# Exploring a nanobody interface with a Deinococcus UspA domain-containing protein

Target sequence: MLKTVLVPVDDDPCSEHCVQYAFDLARLLGSQVVILHVATCADGLDRGKTILERLGHGGRFPARMLLIQHPSVPEAVLKVIEKHKADLLLLGRCAGDAFTVREGIREKLLEQSPIPVQVVPIQMKTRPSYLDRFQTGV

Starting nanobody: DVQLVESGGGVVQPGGSLRLSCVASGYTVSRLFVGWYRQAPGKEREKVAHIFSDGYKSYADSAKGRFTISRDESKNTVYLQMNSLRPEDTAAYYCRAYVFRTYADYWGQGTLVTVSS

A model of the two together, with the target as the first chain:
């Protein structure tokens, strides 16, 4: 059964939603939650610390907080899965989530994860129009 | 439902300034996450600046020191003050709002910023 739920995070509200979902799920299953931020360079470590502190604010649900410096976010997540024996990977689905939608990170993790991946959906009320604008206008 | 209307885009010379506005309706702006994003031709959309409902702000590295996000609750508006503009800031700029309680993500139609000599 699921013992460890891994939640990669950034400063997007989709991360806060995923963390709340992970805690709700972990309470039902008796699982541990690992909240991970990957800083892609040393300059990002202070920002990453702030992200993790904000998501742990209130302290209602104890979680293991991991801050890792690694140039590749997907590779770092896969390494944490192995090292920490994660059983479930939770990813958010929103257009502004730099971690899970930018540069195909979600697609790479869905393709390469050795464990189940659950995508936590959101309601998209309006679609960004930037593809239409740039496809027709160059 | 939340509606977002951006304004303030235009053509400006390098070193110039612009102030973008995102007027929200249908929800109180102080209860929203609001973010500015941009997309240049042929590039992926990228974060510019975020403001969370509690007032926490964060900026992309390219925006730090030049851009300021702020909120005016009396006008239900979020601003992006862009100073010291450069040609690489040329893009369509989009306002985004997120309602945590309903898990709803909203986008404006965008406003075009062109920085050229």

The target is a UspA domain-containing protein from Deinococcus. The site includes its acidic Asp11 and Asp12, helical residues such as Pro13, His17 and Arg54, and a loop from Ile122 to Pro128. All three nanobody binding loops (CDRs) take part, along with the framework. Numbering is sequential along each chain.

Structures and effects on binding are all computed, not measured. Each variant is made from and compared with the working design, the best so far, which changes only where stated.

## F33N/F52M/Y103Q

What happens when each CDR gives up an aromatic ring?

Result: Predicted affinity is lower. In the starting design, the binder's Phe33 and Phe52 both touch target Pro13, while its Tyr103 lies against target His17 and Ile122. Lost ring packing is a plausible cause, but the variant cannot be placed reliably.

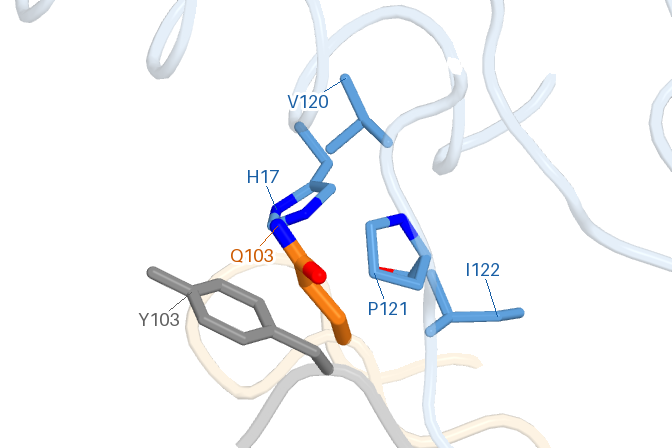
Y103Q laid onto the earlier pose near target His17 and Ile122, with the old side chain gray, the new one orange and the target blue. These views use one predicted model apiece and draw its polar contacts as dashes; some don't hold up in repeat predictions, and the text doesn't count them.

## F33L/F52Y

How do leucine in CDR1 and tyrosine in CDR2 fare?

Result: This is a poorer predicted binder, with an uncertain pose. Both original phenylalanines rest on target Pro13. Leucine lacks a flat face to set against proline and tyrosine adds a hydroxyl to accommodate, so either could be responsible.

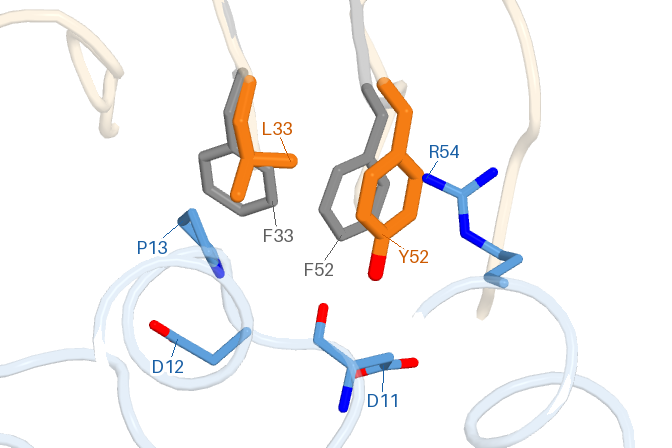
F33L/F52Y on the earlier pose, with target Asp11, Asp12, Pro13 and Arg54.

## Y56P/Y98D/Y103F

What follows from replacing three tyrosines across CDR2 and CDR3?

Result: The mutations are expected to hurt. Binder Tyr56 normally covers target Thr50 and Arg54, and binder Tyr98 meets target Pro13 and Ile122. No dependable complex emerges, but proline may distort CDR2, and aspartate may sit badly against nonpolar neighbors.

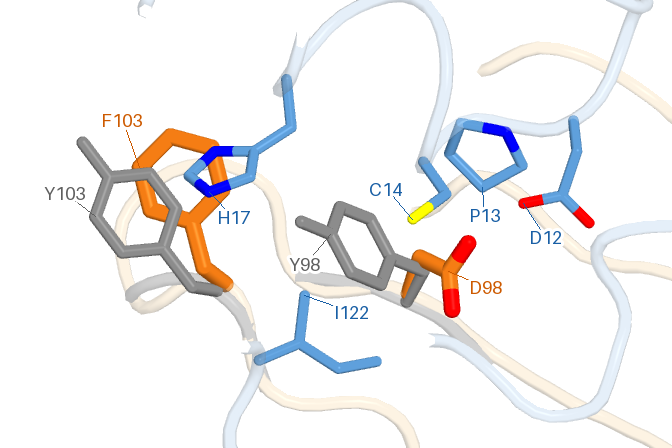
Y98D/Y103F overlaid on the earlier pose beside target Pro13, His17 and Ile122.

## D54N/F100I

What if CDR2 loses a charge and CDR3 a ring?

Result: Predicted binding weakens. Binder Asp54 forms a salt bridge with target Arg54 that neutral asparagine cannot reproduce, and binder Phe100 leans on target Glu16 and His17. The replacements' contacts are uncertain, and either change could matter.

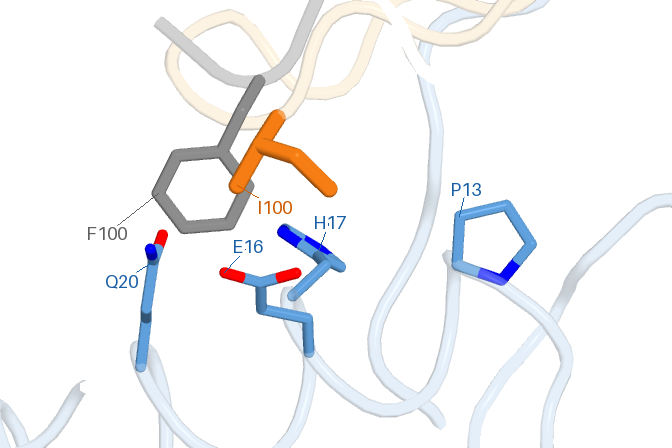
F100I with target Pro13, Glu16, His17 and Gln20.

## F33Q/R96S/F100I

How does that isoleucine do alongside neutral polar residues in CDR1 and CDR3?

Result: The variant is a poorer predicted binder. It gives up binder Arg96, the salt-bridge partner of target Asp12, and the rings facing target Pro13 and His17. Its placement is unclear, and these losses cannot be separated.

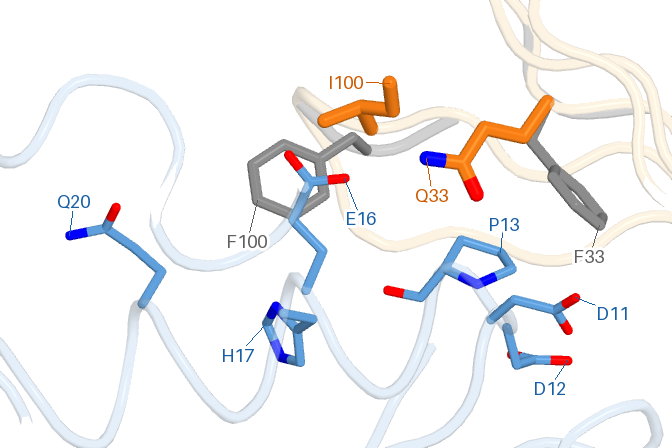
F33Q/F100I on the earlier pose, near target Pro13, Glu16 and His17.

## D105E

Does lengthening an acidic CDR3 side chain by one carbon matter?

Result: Predicted affinity is higher, and this becomes the working design. Binder Glu105 keeps aspartate's backbone hydrogen bonds to target Gln123 and Lys125 and adds packing against target Ile122, probably through its longer reach. Binder Trp107 also gains contact with target Arg127.

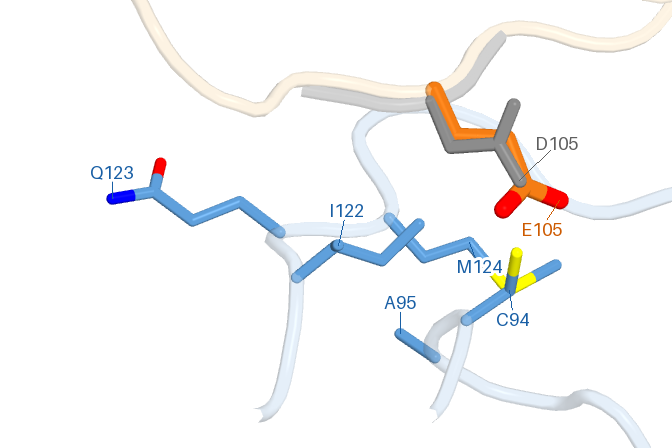
D105E among target Cys94, Ala95, Ile122, Gln123 and Met124.

## A104S

What does a hydroxyl on the neighboring CDR3 residue do?

Result: Predicted affinity is about the same, so the mutation is not adopted here. Serine touches target Lys125 just as alanine does, and its hydroxyl finds no evident partner.

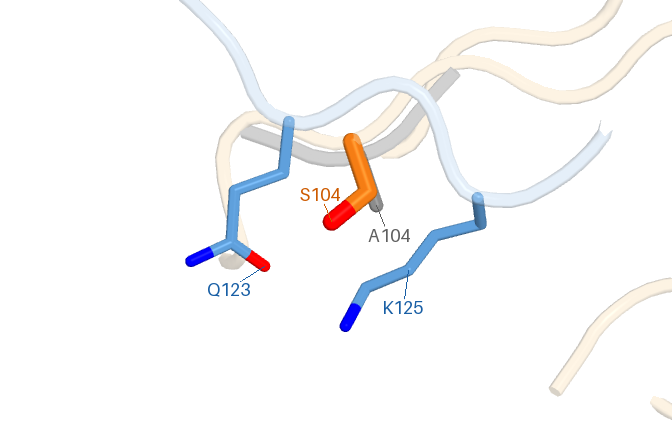
A104S beside target Gln123 and Lys125.

## F33V/F100R/Y106Q

How do valine, arginine and glutamine compare with rings in CDR1 and CDR3?

Result: Predicted affinity is far lower. The binder's Phe33, Phe100 and Tyr106 contact target Pro13, Glu16 and Lys125, respectively. Removing all three may loosen several parts of the interface, though the variant's geometry is too doubtful to tell.

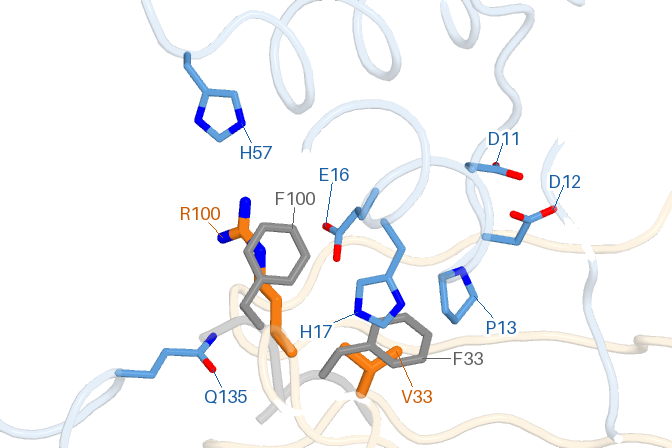
F33V/F100R with target Asp11, Asp12, Pro13, Glu16 and His17.

## F52W/S58G/A104S

What if A104S comes with a larger ring and a glycine in CDR2?

Result: This is a better predicted binder, and all three mutations enter the working design. Binder Trp52 retains packing against target Asp12 and Pro13 and hydrogen-bonds to target Asp11, while Gly58 loses serine's bond to that residue. The binder's His50 and Lys47 also rearrange their bonds to target Asp11, with Lys47 losing its salt bridge. Tryptophan's ring NH may explain the gain, but its effect is not isolated.

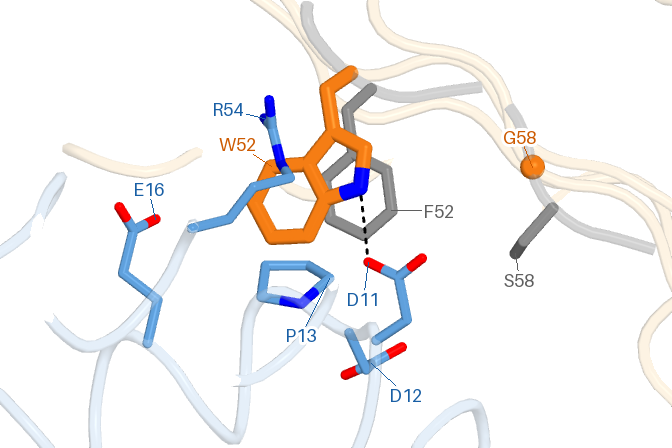
F52W/S58G near target Asp11, Asp12, Pro13 and Arg54.

## S104D/E105S/Y106P

What comes of rewriting three consecutive CDR3 residues?

Result: The change is expected to hurt badly, and it yields no trustworthy pose. In the working design, this stretch follows the target loop, with binder Glu105 bonding to the backbone of target Ala95, Gln123 and Lys125. Serine has less reach, and proline may disrupt the backbone pairing.

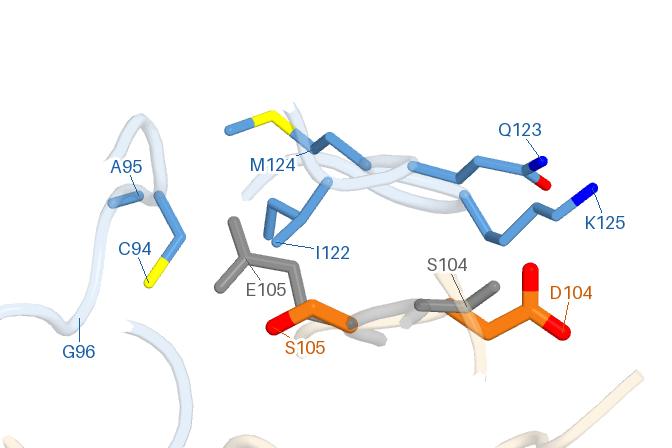
S104D/E105S laid onto the earlier pose by target Ala95, Ile122, Gln123 and Lys125.

## Y56N/Y98H/Y103K

How do asparagine, histidine and lysine perform in place of CDR2 and CDR3 tyrosines?

Result: Predicted affinity falls. Binder Asn56 trades packing on target Thr50 and Arg54 for a hydrogen bond to target Arg47, and binder His98 gains one to target His17. Binder Lys103 still touches His17 but loses the backbone bond to target Gln123. The new bonds apparently do not repay the losses.

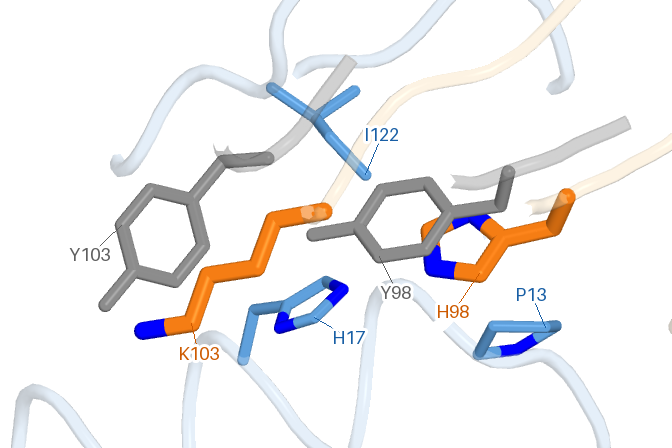
Y98H/Y103K with target Pro13, His17 and Ile122.

## R96K/E105I

What if CDR3 swaps one basic residue for another and an acid for a hydrophobe?

Result: The variant is a much poorer predicted binder. Binder Lys96 pairs with target Asp97, whereas arginine pairs with target Asp12. Binder Ile105 preserves the backbone pairing but loses the hydrogen bond to target Ala95. Keeping charge at one position and backbone bonds at the other seems insufficient.

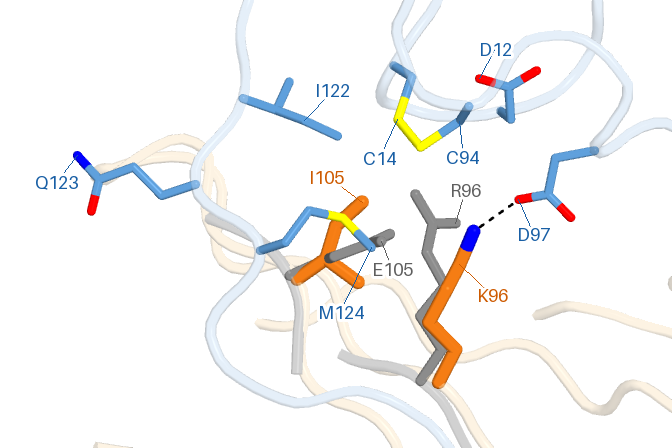
R96K/E105I among target Asp12, Cys94, Asp97, Ile122 and Met124.

## F33R/R96M

What happens when CDR1 gains an arginine and CDR3 gives one up?

Result: Predicted affinity drops sharply. Methionine cannot make binder Arg96's salt bridge with target Asp12, and binder Arg33 puts a charge where a ring meets target Pro13. Both explanations are tentative, since the binding orientation is unresolved.

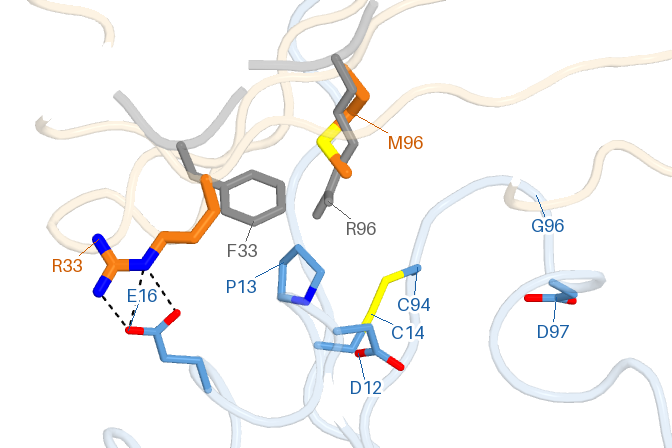
F33R/R96M near target Asp12, Pro13, Gly96 and Asp97.

## F33L/Y56P/Y103R

How does the design respond to leucine, proline and arginine, one in each CDR?

Result: A large loss of affinity is predicted. The mutations remove rings that rest on target Pro13, Thr50, Arg54 and His17. Reduced packing may be the reason, although no reliable model shows what replaces it.

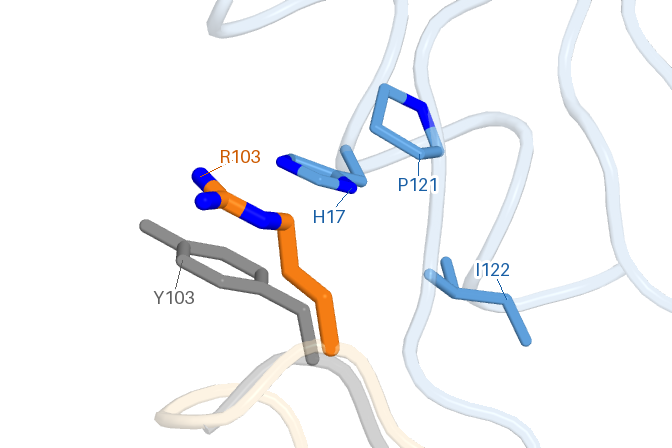
Y103R on the earlier pose, beside target His17, Pro121 and Ile122.

## Y98V/R101P

What do valine and proline bring to CDR3?

Result: The pair is expected to help and joins the working design. Binder Val98 keeps tyrosine's contact with target Pro13, while position 101 has no lasting target contact before or after. Elsewhere, salt bridges form from binder Lys47 to target Asp12 and from binder Asp61 to target Arg47. Contacts at the mutated positions do not explain the gain; a reshaped or stiffer loop might.

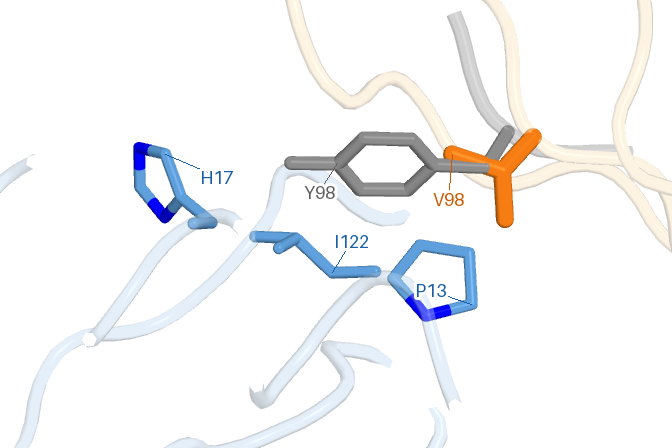
Y98V with target Pro13, His17 and Ile122.

## Y56F/Y103D

What if a CDR2 tyrosine sheds its hydroxyl and a CDR3 tyrosine becomes aspartate?

Result: This is a far poorer predicted binder. Binder Phe56 still covers target Thr50 and Arg54. Binder Asp103 bonds to target His17 and touches Ile122, but lacks tyrosine's broad helix packing and its hydrogen bonds to target Glu16, Gln20 and Gln123. That suggests Y103D is the larger cause, although neither mutation is tested alone.

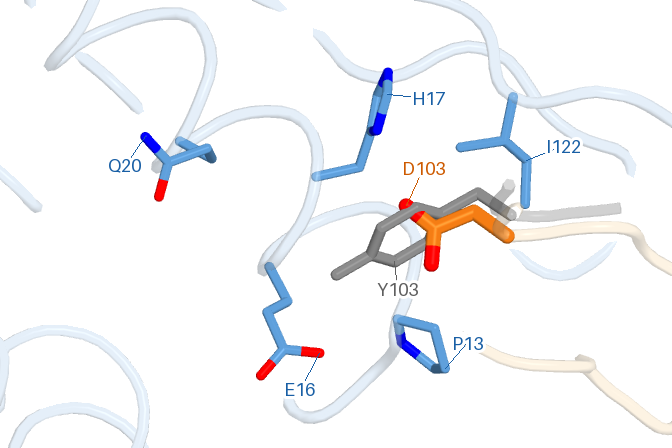
Y103D among target Pro13, Glu16, His17, Gln20 and Ile122.

## What does this target want from a binder?

The best design overall carries F52W/S58G/Y98V/R101P/A104S/D105E and is a far better predicted binder than the start, with a confidently modelled interface.

Final sequence: DVQLVESGGGVVQPGGSLRLSCVASGYTVSRLFVGWYRQAPGKEREKVAHIWSDGYKGYADSAKGRFTISRDESKNTVYLQMNSLRPEDTAAYYCRAVVFPTYSEYWGQGTLVTVSS

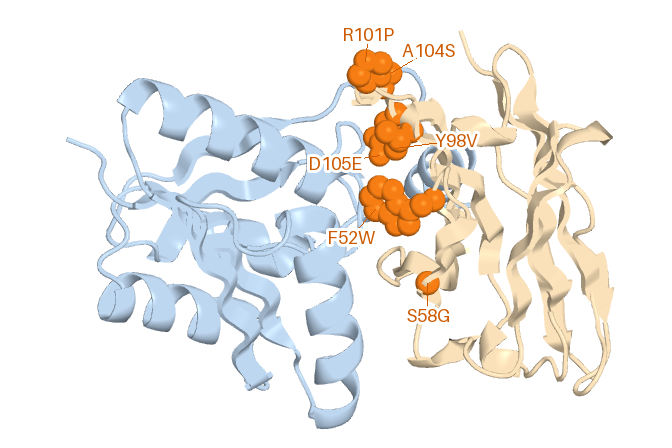
The whole final complex, with the target pale blue, the binder pale orange and side chains that differ from the start as orange spheres.

The predictions favor a CDR3 that pairs its backbone with target Gln123 and Lys125. Glutamate at binder position 105, which also reaches target Ile122 and the backbone of Ala95 and Gly96, is the only gain traced to a single mutation.

Combined mutations suggest the rest. Around target Asp11 and Asp12, the models favor donors and positive charges: the binder's Lys47, His50, Trp52 and Arg96. Against the target helices they favor rings, notably binder Phe33, Tyr56, Phe100 and Tyr103, with binder Asp54 opposite target Arg54. Small residues suffice at binder positions 58, 98 and 104.

The predictions argue against stripping several contacting rings together, charging position 103 or replacing Arg96. Proline is accommodated at binder position 101, which makes no steady contact, but at contact positions 56 and 106 it appears only in poorer predicted binders.